Client: A lone methionine sits among the charged and polar side chains on one helical face of my target, sirohydrochlorin cobaltochelatase from Gammaproteobacteria. What does a nanobody need at this site?

The target sequence is: MSNSLLLVAHGSRRESSNDEVRHVAMQLQQQLNKPDIEVYCAFLELASPSIAEGLKHCIETGTQQVTVLPYFLSAGRHVSTDIPAIIKEVQALYPDVDIQIIPHLGAATAIPEVLAQLTIKRINASLSSTQKPENIC

The starting nanobody is: QVQLQESGGGLVQAGGSLRLSCAASGTLSKYDEIGWYRQAPGKQREWVAGILGSGSIFYADFVKGRFTISRDNAKNTVFLQMNSLKPEDTAVYYCNRPDMKWGARPDPWGKGTQVTVSS

This is the structural model for those sequences.
Amino acid sequence: MSNSLLLVAHGSRRESSNDEVRHVAMQLQQQLNKPDIEVYCAFLELASPSIAEGLKHCIETGTQQVTVLPYFLSAGRHVSTDIPAIIKEVQALYPDVDIQIIPHLGAATAIPEVLAQLTIKRINASLSSTQKPENIC
Amino acid sequence: QVQLQESGGGLVQAGGSLRLSCAASGTLSKYDEIGWYRQAPGKQREWVAGILGSGSIFYADFVKGRFTISRDNAKNTVFLQMNSLKPEDTAVYYCNRPDMKWGARPDPWGKGTQVTVSS
């Protein structure tokens, strides 16, 4: 049974920001390393594809299940209202396909640990540079 | 339809350099991420570096400063300059891009190019 994972971000007029999301989707595909799951990305606004276009594309490839993963740090109006409304509209067009939304990135219990590791890594780099030998010829 | 061909592998001593080439036979979209991947015997294929048509560049943590990815649009070719090579870099190297249908699934893998770094 094939499954689609749609990574959804806000979208930006700054294309390098959208490229970061596309790169995350590619990396997620590699990390999952599962032949029955294909990762896609889509944007709420300002970038292609839109969420509706991305959902329809997943469905038209023949998937029976689409999981929507909001790439958002907090559950603002986009996560709580806008994305679910788009899903509902597309679900009405494809009633036989299971479209589920899962908690946004920022809701993951691992996020504080990731933030701590980023902080520790910076602190350790600073300590290494202050321990640099002073007697370098 | 875009086809990719890897070349430039070989045998080098630790600390040496190689330049890999990924020649494309068709038009690349600005959303195509041409990536280098590598697979050592008995290990899973892992991503090394990538460049999009927009010019955005990404590197895996393990290459930090040793490898440089670049693109020559006139030649429709992506390069991976590999410096300060270590025995751990020994692998078959592949280039690939996601399918043009918005998905992140890579194209079917080519033959790759062997890189062997002797200690």

Consultant: That is target M26. In the starting model, the binder's framework W47 rests on it, CDR2 covers target D19, E20 and H23, and CDR3 reaches the target strand around E38. Every structure and outcome here reflects a computed view of the interface, not a laboratory measurement. Numbering runs sequentially along each chain, without an antibody scheme, and edits are always to the binder.

Client: After S29T and P98V, does the binder attach better than before?

Consultant: Yes, it is predicted to attach better, and this design becomes the incumbent, the base for further edits. In CDR3, P98 only grazes target M26, whereas valine packs against it. Position 29 in CDR1 has no steady contact either way. Hydrophobic cover for the methionine plausibly helps, even though binder E33 and A104 lose hydrogen bonds, but neither edit is tested alone.

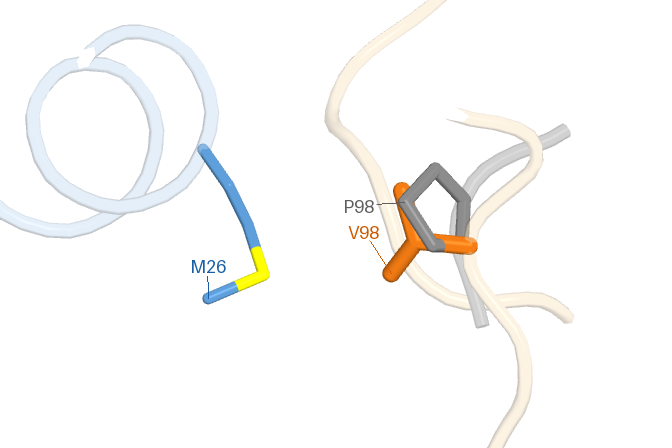
P98V beside target M26, with the old side chain gray, the new one orange and the target's residues blue. In every panel, a dashed line is a polar contact in that particular model; the text goes by what most predictions agree on, which may be fewer bonds.

Client: Should M100L be avoided?

Consultant: Not necessarily; it is predicted to be neutral, so the incumbent stays. In CDR3, M100 lies against target R22, H23 and M26. The shorter leucine lets go of the histidine, which gains a hydrogen bond from binder E33, perhaps an even trade.

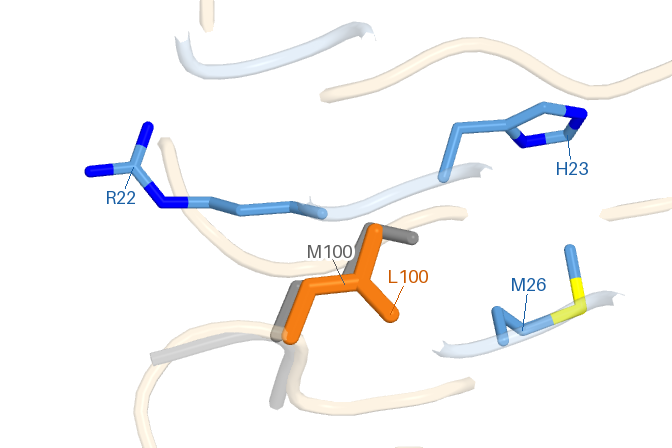
M100L with target R22, H23 and M26.

Client: Could F58M, G103P and R105T boost affinity?

Consultant: No, predicted binding falls sharply. In CDR3, R105 forms a salt bridge with target E38 and hydrogen bonds to the backbone of target K34 and I37; threonine keeps none of this. Methionine at CDR2 position 58 loses target E20, and proline at 103 meets target M26. Losing the arginine's network looks costly, though any of the edits could contribute.

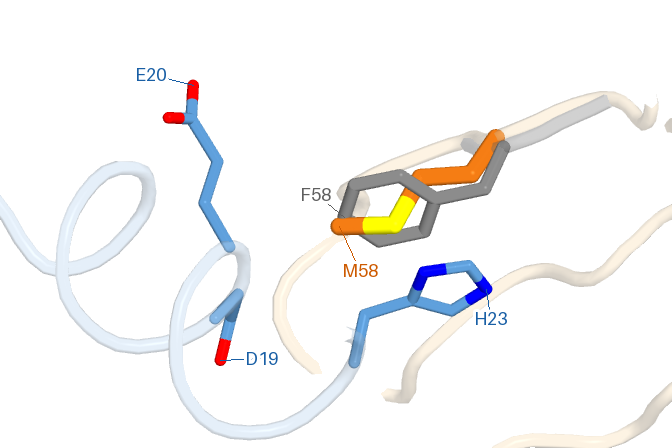
F58M with target D19, E20 and H23.

Client: Is the design with K30R, E33L and F58K a gain or a loss?

Consultant: Seemingly a loss, by the prediction. In CDR1, R30 forms salt bridges with target E15 and D19 that lysine lacked, but it also approaches the positive target R22. Leucine at 33 touches target M26 as glutamate did. Lysine at 58 keeps only target H23, so the new ion pairs may not repay the loss of the ring.

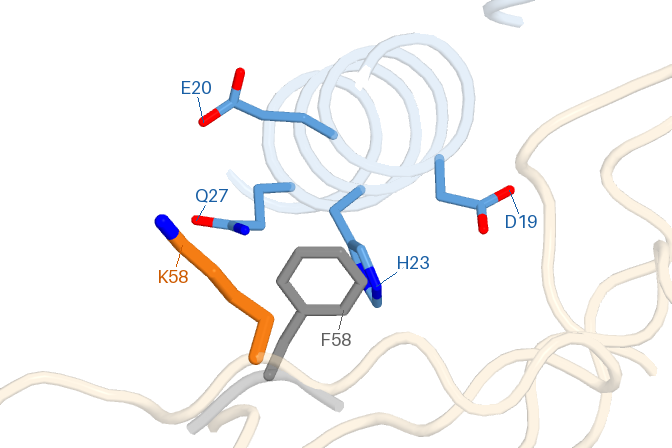
F58K with target D19, E20, H23 and Q27.

Client: Briefly, F58L and binding?

Consultant: It greatly impairs predicted binding. Phenylalanine spans target D19, E20 and H23, while leucine reaches only the histidine, and binder S56 loses its hydrogen bond to target D19. Since this edit stands alone, it suggests that hydrophobicity is not enough here: a broad, flat ring seems to suit this helix surface.

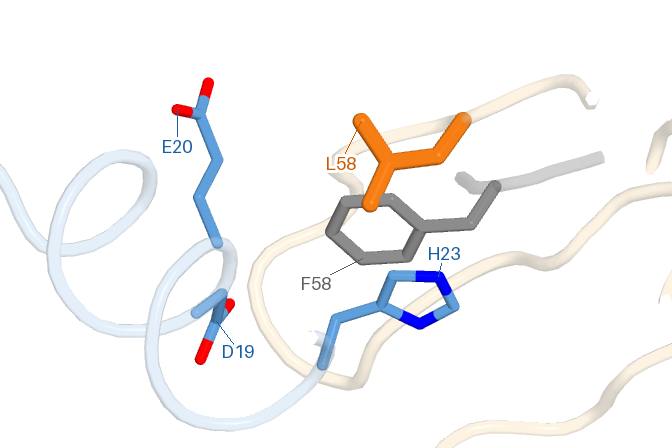
F58L with target D19, E20 and H23.

Client: With E33L and K101Y, does the binder attach better?

Consultant: No, it is expected to attach less well. Tyrosine at CDR3 position 101 settles on target S48 and P49, which lysine only brushes. L33 still meets target M26, but binder W47 loses target Q27. E33L now appears in two weaker designs, which makes it suspect without isolating it.

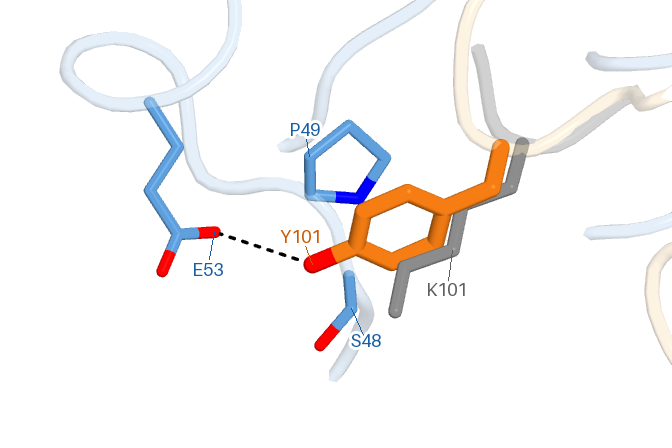
K101Y with target S48, P49 and E53.

Client: Should I avoid E33Q?

Consultant: Not necessarily; modelled binding is about level, and the incumbent stands. Glutamine rests on target M26 just as glutamate does, and nothing else shifts. The negative charge appears dispensable when size and polarity are preserved.

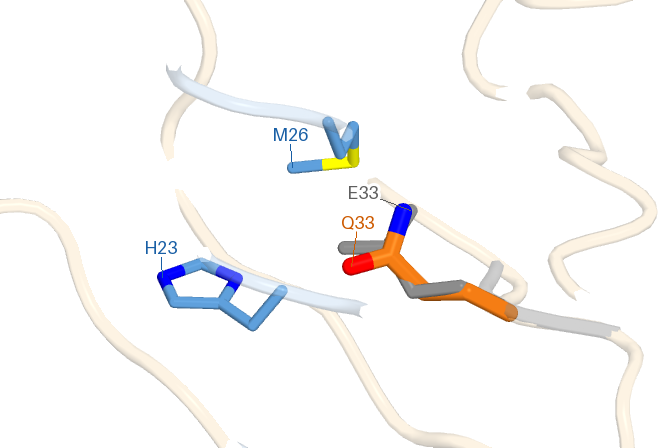
E33Q with target H23 and M26.

Client: Could L52F, F58Y and M100L strengthen binding?

Consultant: Yes, they are predicted to, and this design is the new incumbent. In CDR2, L52 touches only target D19, while phenylalanine extends over target R22 and H23 too, both good partners for an aromatic face. Tyrosine keeps a ring at 58, now on target H23 alone, and L100 retains only target R22. M100L was neutral by itself, which points toward the aromatic edits without separating them.

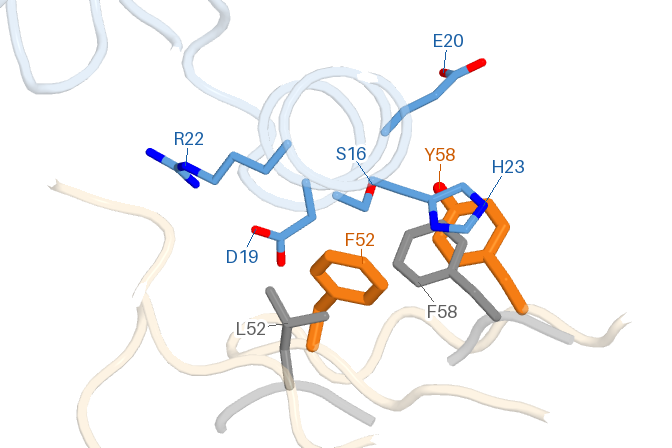
F58Y and L52F with target S16, D19, E20, R22 and H23.

Client: Are S56T and R105Y a gain or a loss, in your view?

Consultant: A large predicted loss. In CDR2, T56 hydrogen bonds to target D19, which serine now only skims, but binder S54 loses its backbone bond there. Tyrosine at 105 keeps target Q29 while surrendering the salt bridge and backbone bonds. A ring seems a poor substitute for arginine's flexible reach and hydrogen bond donors.

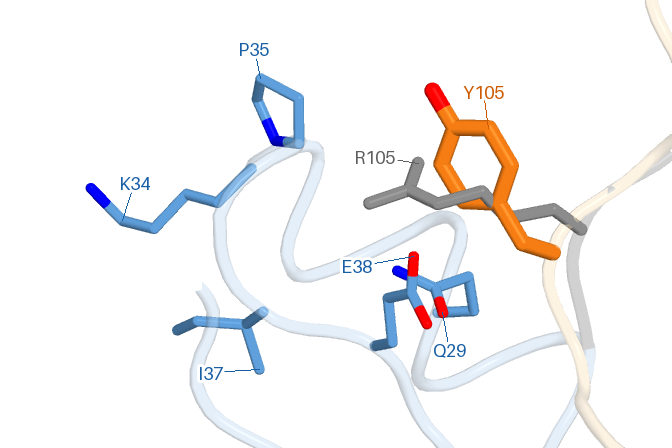
R105Y with target Q29, K34, P35, I37 and E38.

Client: In short, what do L100F and R105I do to binding?

Consultant: They impair it in the model. F100 adds target M26 to leucine's contact with target R22. Isoleucine at 105 still touches target E38, but its side chain cannot pair with the charge or bond to the backbone. Any benefit of the extra packing appears outweighed.

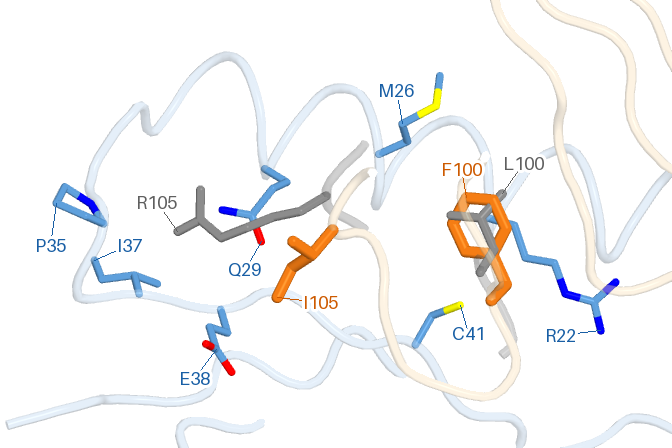
R105I and L100F with target R22, M26, Q29, P35, I37, E38 and C41.

Client: Does the binder attach better after K30Y, S54D and W102I?

Consultant: No, it is predicted to attach far less well, and its placement is too uncertain to read new contacts. In the incumbent, K30 hovers near target E15, S54 hydrogen bonds to target D19, and W102 lies on target P49 and H57. Aspartate could be repelled by those acids, and isoleucine offers less surface than tryptophan, but both explanations are conjecture.

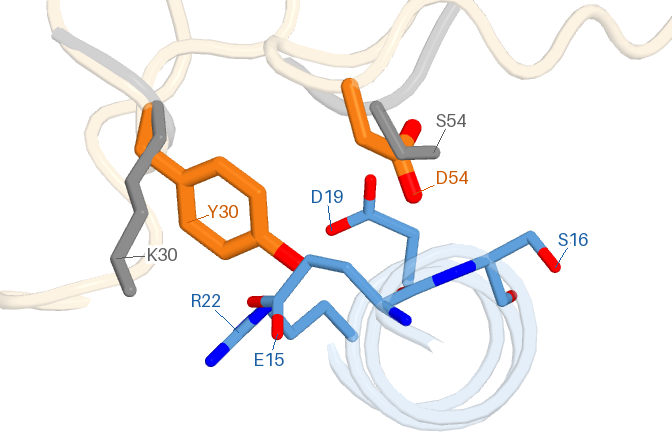
S54D and K30Y, laid onto the incumbent's pose, with target E15, S16, D19 and R22.

Client: Should S56G with Y58F be avoided?

Consultant: Yes, predicted binding drops. Phenylalanine regains target D19 and E20, and G56 bonds to that aspartate through its backbone, while binder S54 loses its own backbone bond there. The missing tyrosine hydroxyl or a floppier loop might matter, but the contacts give no clear explanation.

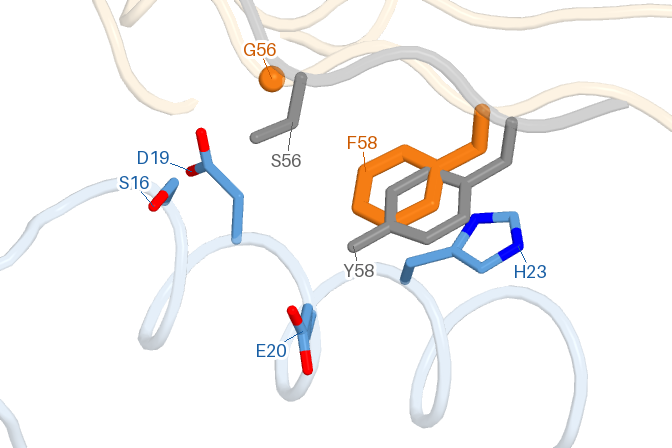
Y58F and S56G with target S16, D19, E20 and H23.

Client: Could F52L and Y58S raise affinity?

Consultant: No, computed binding is much weaker. Leucine at 52 retreats from target R22 and H23, keeping only target D19. Serine at 58 still touches the histidine and even hydrogen bonds to it, but that apparently cannot replace two aromatic faces.

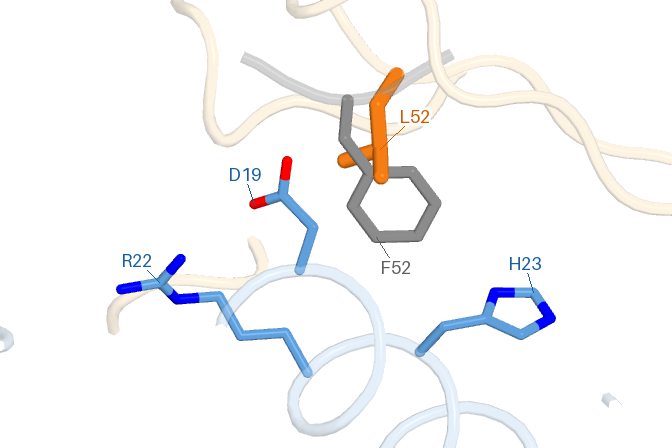
F52L with target D19, R22 and H23.

Client: Is the design with G53K, L100E and R105Q a gain or a loss?

Consultant: Seemingly neither; the prediction is a wash, so the incumbent remains. Q105 loses the salt bridge but stays against target E38, and it hydrogen bonds to target Q29 and the backbone of target V39, which may compensate. E100 lies on target R22 as leucine did. K53 has no lasting contact, where glycine grazed target D19.

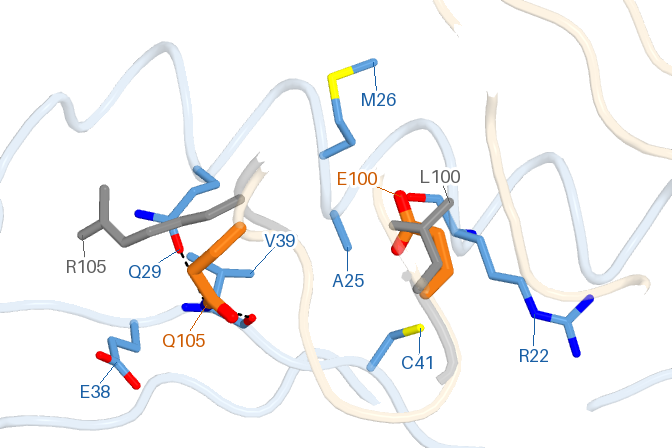
R105Q and L100E with target R22, A25, M26, Q29, E38, V39 and C41.

Client: Briefly, G53V, S54R and L100I?

Consultant: No clear effect on predicted binding, so they are not kept. R54 trades serine's hydrogen bonds to target D19 for a salt bridge with target E15, while nearing the like charge of target R22. I100 adds target M26 and C41, and V53 finds no steady partner. Gains and costs may cancel.

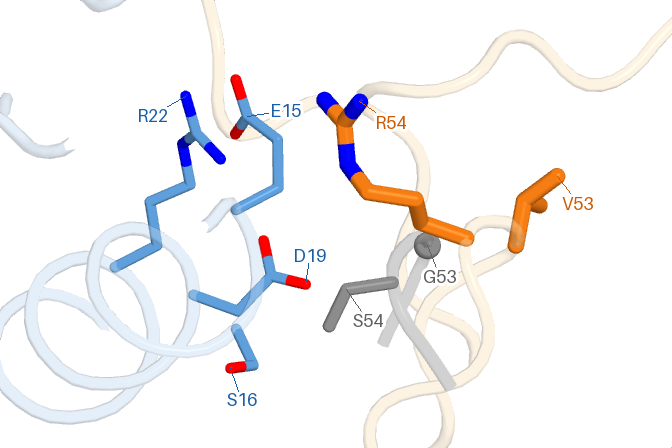
S54R and G53V with target E15, S16, D19 and R22.

Client: After S56N and L100A, does it attach better?

Consultant: No, the model has it about as before, and the incumbent holds. N56 turns serine's glancing contact with target S16 into a hydrogen bond to its backbone. Even alanine at 100 still touches target R22, suggesting that this position needs little bulk.

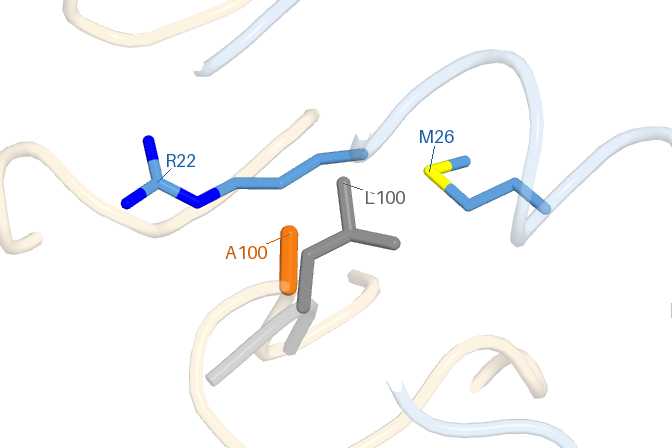
L100A with target R22 and M26.

Client: Should G53R be avoided?

Consultant: No, it boosts predicted binding, and this design becomes the incumbent. Glycine grazes target D19, and arginine has no steady contact, so direct interactions do not explain the gain. Elsewhere, binder K30 settles on target E15, binder E33 moves from target M26 to a hydrogen bond with target H23, and binder S54 loses some contacts. A loop adjustment or attraction to the acidic patch is possible, although lysine here, alongside other edits, brought no gain.

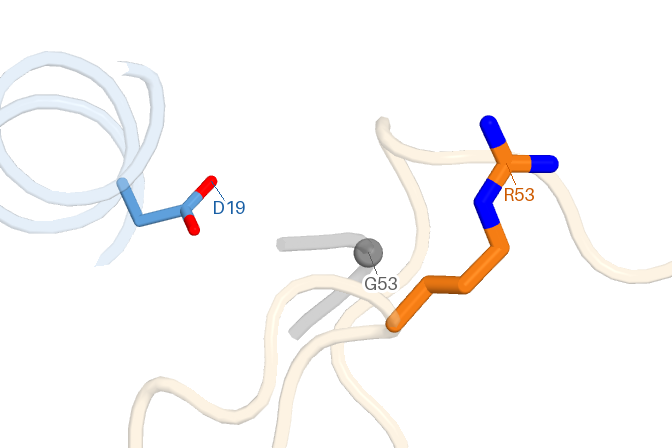
G53R with target D19.

Client: Which design is best overall?

Consultant: The one carrying S29T, L52F, G53R, F58Y, P98V and M100L. It is predicted to bind far better than the start, with a confidently modelled interface.

Its sequence is: QVQLQESGGGLVQAGGSLRLSCAASGTLTKYDEIGWYRQAPGKQREWVAGIFRSGSIYYADFVKGRFTISRDNAKNTVFLQMNSLKPEDTAVYYCNRVDLKWGARPDPWGKGTQVTVSS

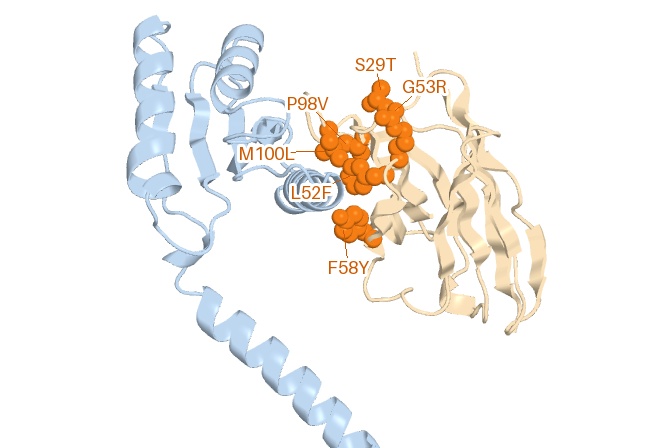
The whole final complex, with the target pale blue, the binder pale orange and the side chains that differ from the start as orange spheres.

Client: So what does this target want from a binder?

Consultant: The predictions favor aromatic rings against the target helix from D19 to H23, with phenylalanine at binder 52 and tyrosine at 58. Nearby, binder S54 and S56 hydrogen bond to target D19, binder K30 pairs with target E15, and arginine is favored at 53. Binder W47 and V98 give target M26 hydrophobic cover, and binder W102 lies across target P49, E53 and H57. Binder 105 seems to need a long hydrogen bond donor for the target's strand, either arginine or perhaps glutamine, while binder 100 tolerates varied side chains.

The clearest thing to avoid is losing the ring at binder 58. On evidence from combined edits only, the predictions also disfavor leucine at 33, a short or hydrophobic side chain at 105, and an acid at 54 together with tyrosine at 30 and loss of the tryptophan at 102.